The target is an Mrr-like N-terminal domain-containing restriction system protein from Actinomycetes.

Target sequence: MTRRQDLAGLIPKILRSEQAGAPLSIRDLYRAVERDHPHLVDDELEVSTGAVRWKHEFRWELETLVVKGEVKRRKDLGRGVYSL

Starting minibinder sequence: DKNSIEVDVVVKLPSGEEIEVKLFVELVDDDADSSFFLDPENNVQVMLELKGGKAALFVMYDSIEHEFKLPYESGATLNVRVTIEGDDATLEEL

This is the structural model for those sequences.
Amino acid sequence: MTRRQDLAGLIPKILRSEQAGAPLSIRDLYRAVERDHPHLVDDELEVSTGAVRWKHEFRWELETLVVKGEVKRRKDLGRGVYSL
Amino acid sequence: DKNSIEVDVVVKLPSGEEIEVKLFVELVDDDADSSFFLDPENNVQVMLELKGGKAALFVMYDSIEHEFKLPYESGATLNVRVTIEGDDATLEEL
């Protein structure tokens, strides 16, 4: 399985479990991955903008889940906030 | 003020179909910020990313990610065409 597949599977799980399912910021989501899945974290690998690659991959998967309706973008709660 | 970019993208698929995408990102802090367009019916996903004065366009087609550095000037509007052929893609400024 690829890192992107692993991240895609983790996002709904994190949103369900962290803070009792309360909406989370993108930074809260990154912190959960860094805390509980350090094997997926490689902060030295970057895309051409200098953005960290695993976070770049995370944003792809997160947006895919939003488009599929599996995750909600909570613009009502602020920029970069998500929930199931 | 100097941390934004707009890109008007025409994505030309191997079928010959063209998809017009408008993306805008404004960077609020030092973290990367991105704007997305996803079209699952055509298996096309586009990300415009801005970080630290650098901009890049990412085009995903059939699970293959193509990365293009953009000539970035804050407040710029770029018009580009991305042509996908097989596993390759090219970008040209319009």
């Amino acid at each position: 399985m690829t890192r992107r597949q692993d991240l895609a599977g983790l996002i709904p799980k994190i949103l369900r479990s962290e803070q009792a399912g309360a909406p989370l910021s993108i930074r809260d989501l990154y912190r959960a991955v860094e805390r509980d899945h350090p094997h997926l974290v490689d902060d030295e690998l970057e895309v051409s903008t200098g953005a960290v690659r695993w976070k770049h991959e995370f944003r792809w998967e997160l947006e895919t889940l939003v488009v599929k309706g599996e995750v909600k973008r909570r613009k009502d709660l602020g920029r970069g906030v998500y929930s199931l | 003020d100097k941390n934004s970019i707009e890109v008007d993208v025409v994505v030309k698929l191997p079928s010959g179909e063209e998809i017009e995408v408008k993306l805008f990102v404004e960077l609020v802090d030092d973290d990367a910020d991105s704007s997305f367009f996803l079209d699952p019916e055509n298996n096309v996903q586009v990300m415009l990313e801005l970080k630290g004065g650098k901009a890049a366009l990412f085009v995903m087609y059939d699970s293959i990610e193509h990365e293009f550095k953009l000539p970035y000037e804050s407040g710029a509007t770029l018009n580009v065409r991305v042509t996908i052929e097989g596993d390759d893609a090219t970008l040209e400024e319009l």

All structures and binding effects described here are predictions from modelled interfaces, not measurements.

## V28E/D33Q

In the starting design, which serves as the first parent, binder Val28 rests against target Arg79 and binder Asp33 forms a salt bridge with it. The predicted effect of V28E/D33Q is strongly negative. The variant cannot be placed reliably on the target, and either replacement could be responsible.

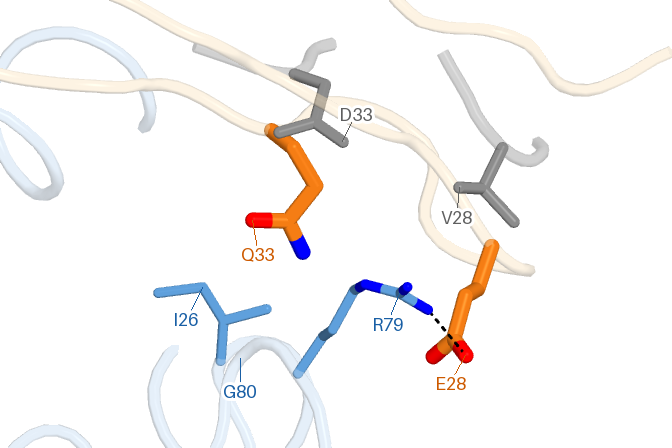
V28E/D33Q near target Ile26, Arg79 and Gly80, with old side chains gray, new ones orange and target residues blue. The close-ups each come from a single predicted structure, whose polar contacts are dashed; the text goes by what most predictions agree on, which may be fewer bonds.

## L38M

Binder Leu38 lies against target Thr64 and Val67. Methionine here is predicted to be neutral, and the parent is kept. Met38 covers the same residues, suggesting that either hydrophobic side chain suits this helical surface.

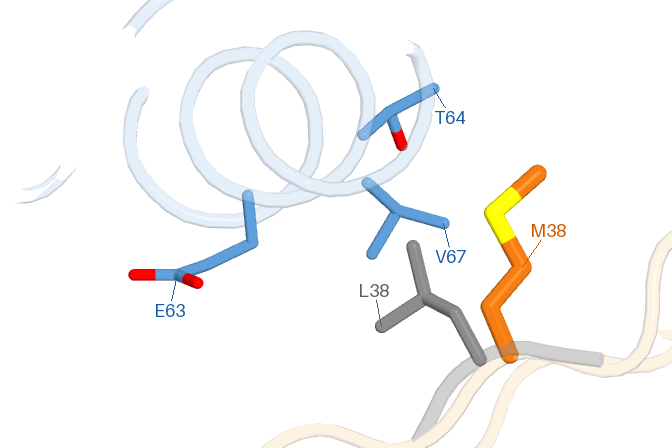
L38M beside target Glu63, Thr64 and Val67.

## E67Y

Binder Glu67 hydrogen-bonds to target Ser48, including its backbone. E67Y has a large negative predicted effect. No dependable binding mode emerges, perhaps because a bulky ring cannot reproduce the carboxylate's hold on this loop.

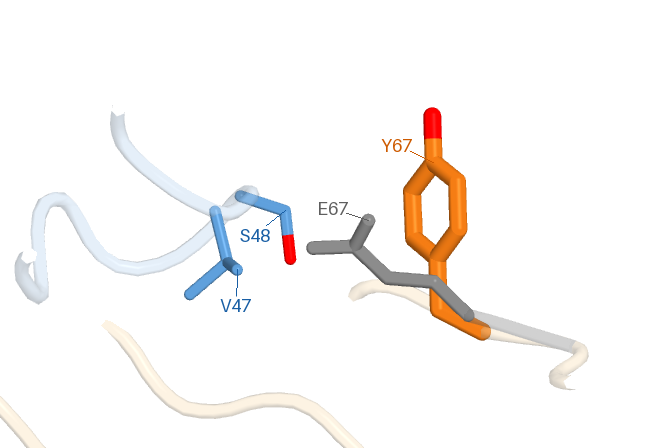
E67Y beside target Val47 and Ser48.

## E49D

Binder Glu49 hydrogen-bonds to target Thr49 and His56 and pairs with target Arg59. Shortening it to aspartate has a negative predicted effect. Asp49 keeps the salt bridge but loses the hydrogen bonds in this model, so the shorter side chain may serve these partners less readily.

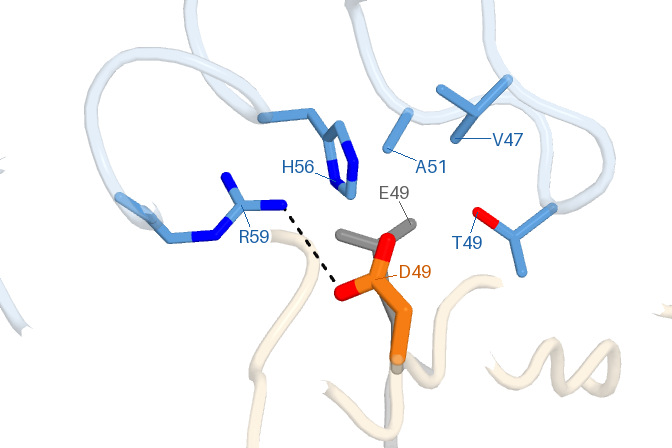
E49D among target Thr49, His56 and Arg59.

## K51E/K69L

Binder Lys51 touches target Gly50 and Ala51, while binder Lys69 touches target Ser48. For K51E/K69L, the predicted effect is negative. Leu69 still meets Ser48, but Glu51 loses Gly50, and binder contacts with target Arg27 and Arg59 thin out. The cost cannot be assigned to either replacement.

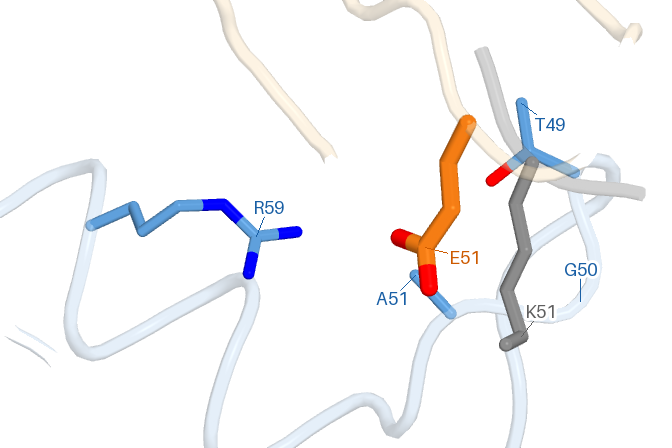
K51E near target Thr49, Gly50 and Ala51.

## F36R

Binder Phe36 sits against Arg59, Trp60 and Glu63 on a target helix. With arginine in its place, the predicted effect is strongly negative, and the complex has no reliable arrangement. The replacement probably sacrifices aromatic packing while bringing positive charge close to Arg59.

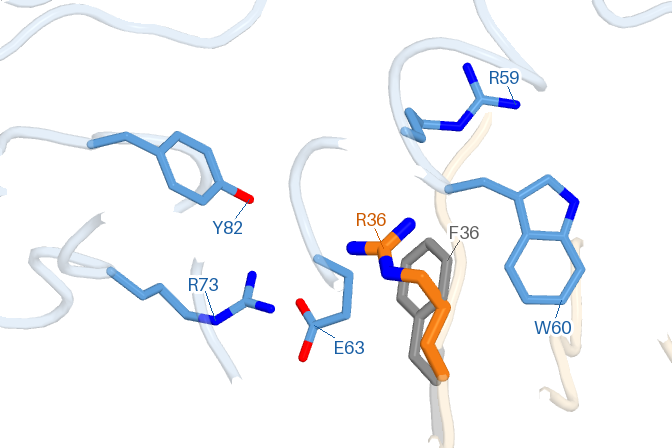
F36R near target Arg59, Trp60 and Glu63.

## F58Y

The ring of binder Phe58 contacts target Val47 and His56. F58Y is neutral in the prediction and is not retained. Tyr58 preserves these contacts and also reaches target Trp60, so the hydroxyl seems to be accommodated without clear benefit.

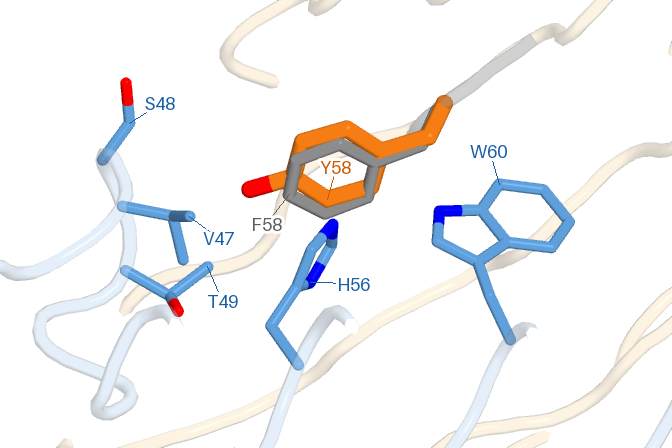
F58Y among target Val47, His56 and Trp60.

## D31L

Asp31, in a binder loop, forms a salt bridge with target Arg27. A negative effect is predicted for D31L. Leucine still touches the arginine, but nonpolar contact is apparently a poor substitute for complementary charge.

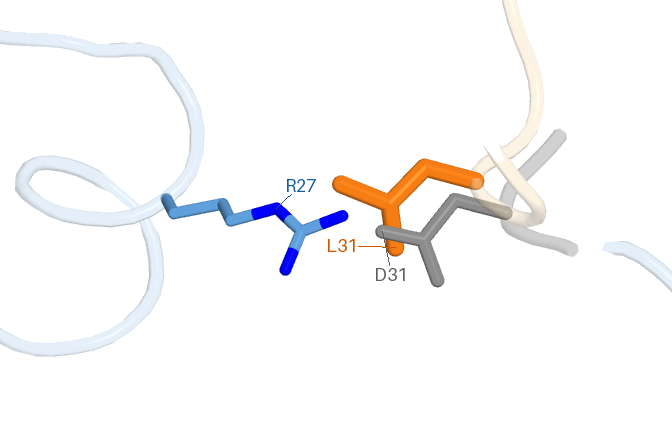
D31L beside target Arg27.

## M47E

Binder Met47 nestles against target His56 and Trp60. The predicted effect of M47E is negative. Glu47 retains only Trp60, and binder Glu65 loses its hydrogen bond to that residue. A carboxylate probably suits this aromatic surface less well than methionine does.

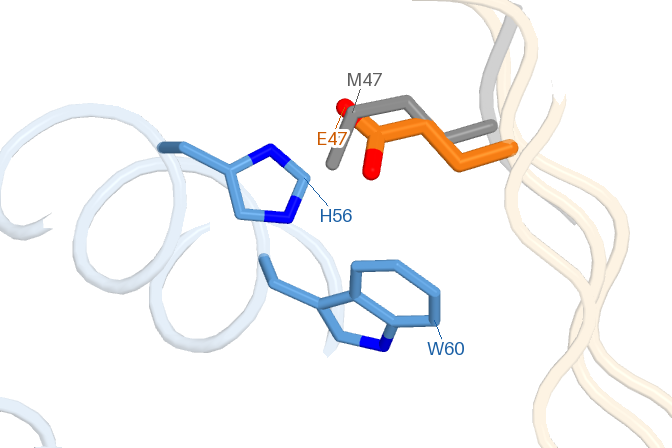
M47E beside target His56 and Trp60.

## E49D/E65I

Binder Glu49 engages target Thr49, His56 and Arg59, while binder Glu65 pairs with target Arg53 and hydrogen-bonds to His56 and Trp60. Together, E49D/E65I have a negative predicted effect. Asp49 keeps its hydrogen bonds this time, whereas Ile65 merely leans on Trp60. Losing Glu65's polar contacts may matter, but E49D is already unfavorable alone.

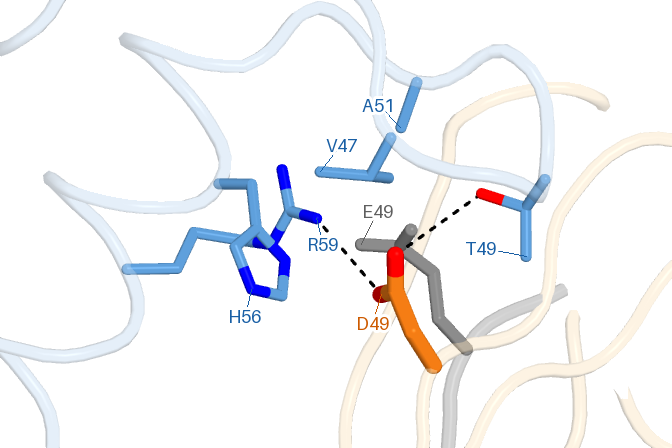
E49D near target Thr49, His56 and Arg59.

## Q45E

Binder Gln45 lies against target Trp60. For Q45E the predicted effect is positive, and this variant becomes the parent. Glu45 keeps the tryptophan contact and adds a salt bridge to target Arg4, suggesting that negative charge suits this location.

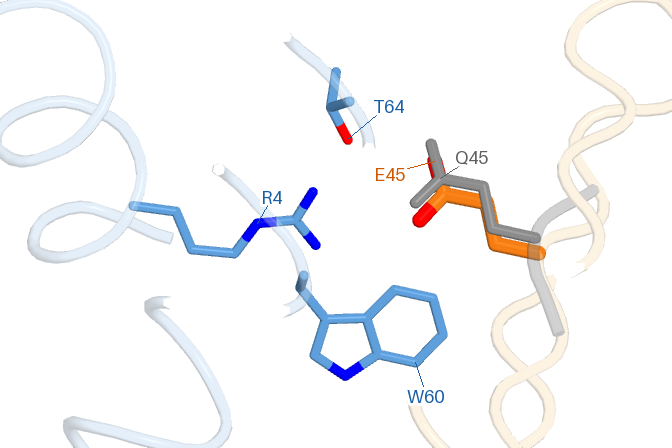
Q45E near target Arg4, Trp60 and Thr64.

## E45D

Binder Glu45 now contacts target Arg4 and Trp60. Shortening it has a positive predicted effect, and Asp45 is carried forward. It stays against Trp60 but no longer bridges to Arg4, so the contacts do not explain the gain. A compact acid may fit better, and the direct salt bridge appears dispensable.

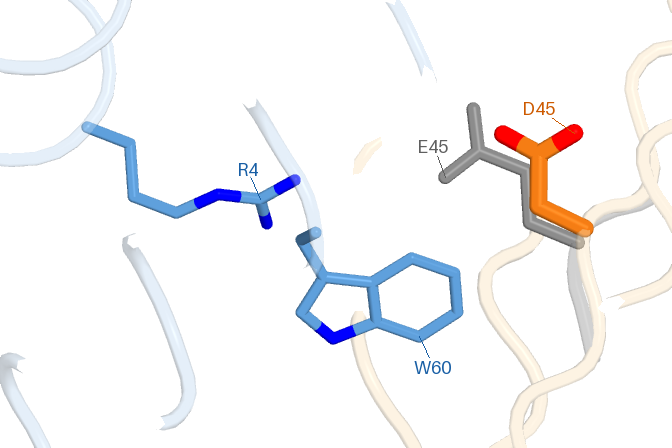
E45D near target Arg4 and Trp60.

## M47F

Binder Met47 still touches target His56 and Trp60. Phenylalanine at this position gives a negative predicted effect. Phe47 keeps those partners and adds target Arg59, while binder Phe36 loses Arg59. The rigid ring may disturb neighboring packing that flexible methionine accommodates.

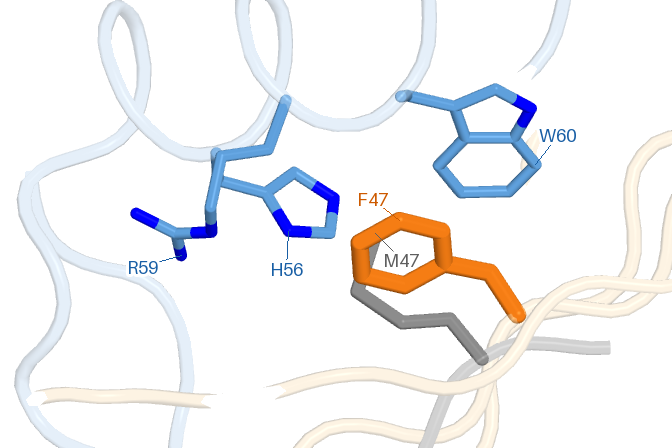
M47F among target His56, Arg59 and Trp60.

## F58H

Binder Phe58 covers target Val47 and His56. The effect predicted for F58H is large and negative. His58 touches the same target residues as the tolerated tyrosine, so these contacts do not explain the difference. The site may need a larger, more hydrophobic ring, and binder Glu65 also loses its hydrogen bond to target Trp60.

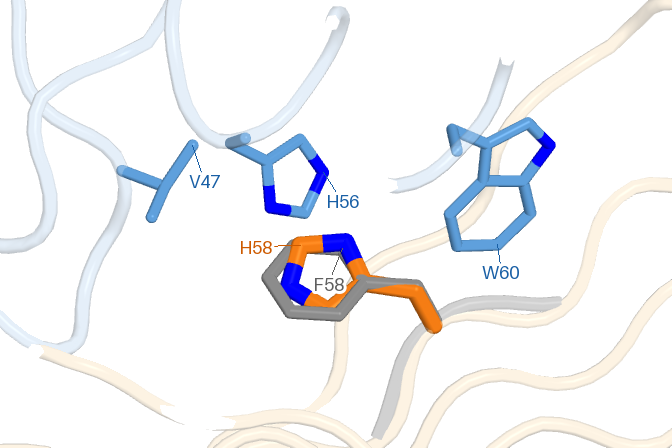
F58H among target Val47, His56 and Trp60.

## E49T/M60D

Binder Glu49 links target Thr49, His56 and Arg59, and binder Met60 rests on target Trp60. E49T/M60D has a strongly negative predicted effect. The new threonine only grazes its neighbors, while Asp60 exchanges tryptophan packing for a salt bridge to target Arg4. That bridge seems insufficient compensation, although the individual costs are unresolved.

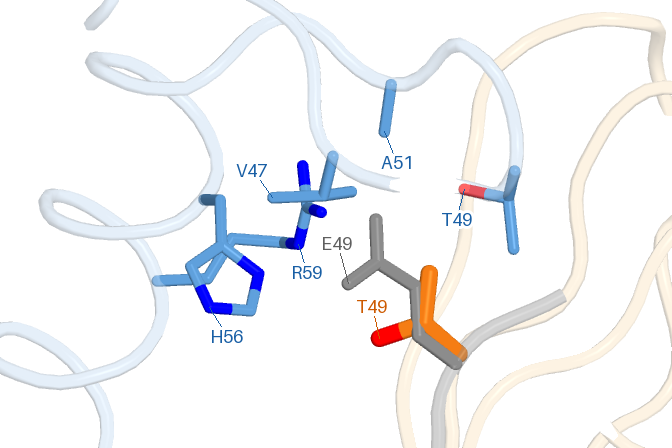
E49T near target Thr49, His56 and Arg59.

## D30H/E49R

Binder Asp30 makes only glancing contact with target Arg27, whereas binder Glu49 bonds with target Thr49, His56 and Arg59. Here the predicted effect is strongly negative. His30 gains a hydrogen bond to target Arg79, but Arg49 places positive charge beside Arg59, and the salt bridges of binder Asp29 and Asp31 disappear. Repulsion is a plausible cause, though neither replacement is tested alone.

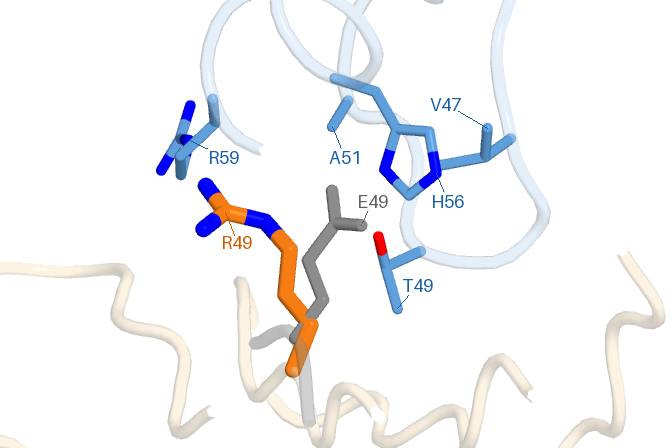
E49R near target Thr49, His56 and Arg59.

## S34W/L38M

Binder Ser34 hydrogen-bonds to target Arg59, and binder Leu38 touches target Glu63 and Val67 in the current parent. S34W/L38M has a large positive predicted effect and becomes the new parent. Trp34 lies against Arg59 and Glu63 and hydrogen-bonds to the latter, while Met38 and binder Phe36 both contact target Thr64 and Val67. Because L38M was neutral in an earlier parent, the broad indole is the likelier source of the gain, although the replacements may cooperate.

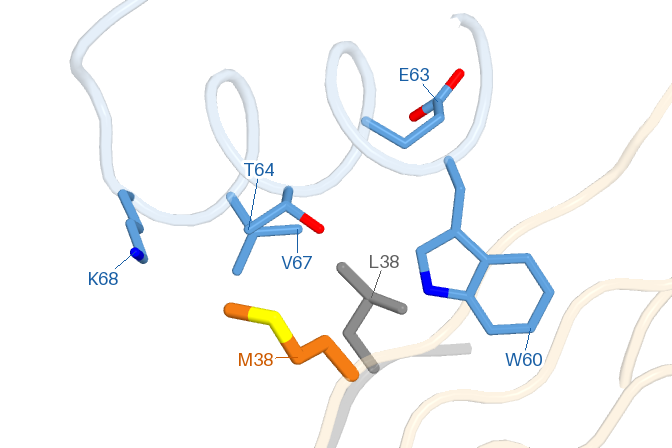
L38M near target Glu63, Thr64 and Val67.

## D33E

Binder Asp33 pairs with target Arg79. Lengthening it to glutamate is predicted to be neutral, so the parent stands. Glu33 maintains the salt bridge, suggesting that the flexible arginine accommodates either acid.

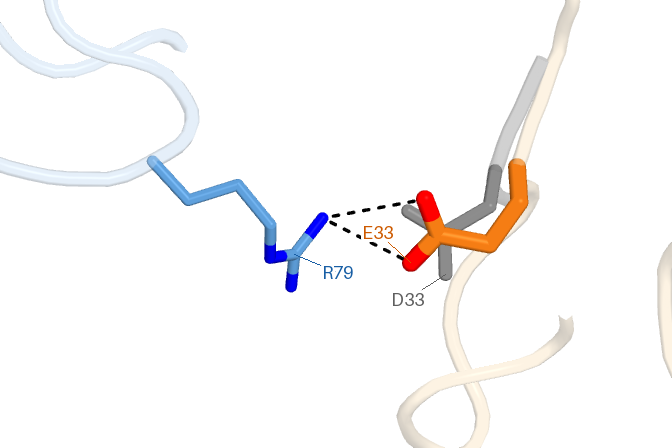
D33E beside target Arg79.

## The design and its interface

The best design overall carries S34W/L38M/Q45D. Its interface is modelled confidently, and its predicted effect on binding relative to the start is strongly positive.

Final sequence: DKNSIEVDVVVKLPSGEEIEVKLFVELVDDDADWSFFMDPENNVDVMLELKGGKAALFVMYDSIEHEFKLPYESGATLNVRVTIEGDDATLEEL

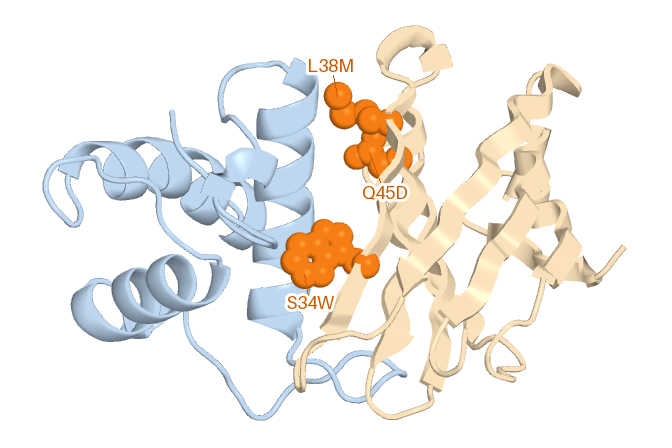
The final complex, with the target pale blue, the binder pale orange and side chains that differ from the start as orange spheres.

The predictions favor a hydrophobic binder surface over the target helix running from His56 to Val67, with Trp60 at its center. That surface uses phenylalanine at binder position 36, methionine at 47, phenylalanine or tyrosine at 58, and leucine or methionine at 38, with Met60 also contacting the tryptophan. Tryptophan at 34, tested only alongside Met38, extends it over target Arg59 and Glu63.

Around this core, the predictions favor acidic binder residues: glutamate at 49 for target Thr49 and Arg59, glutamate at 67 for the Ser48 loop, and aspartate over glutamate or glutamine at 45, beside Trp60. Aspartate is preferred to leucine at 31, near target Arg27, and either acid serves at 33, opposite Arg79. Glu65 engages target Arg53 and His56, although its contribution is not isolated.

The predictions argue against charge at binder positions 36 and 47, a rigid ring at 47 or 67, histidine at 58, and shortening Glu49. Positive charge near target Arg59 also appears best avoided.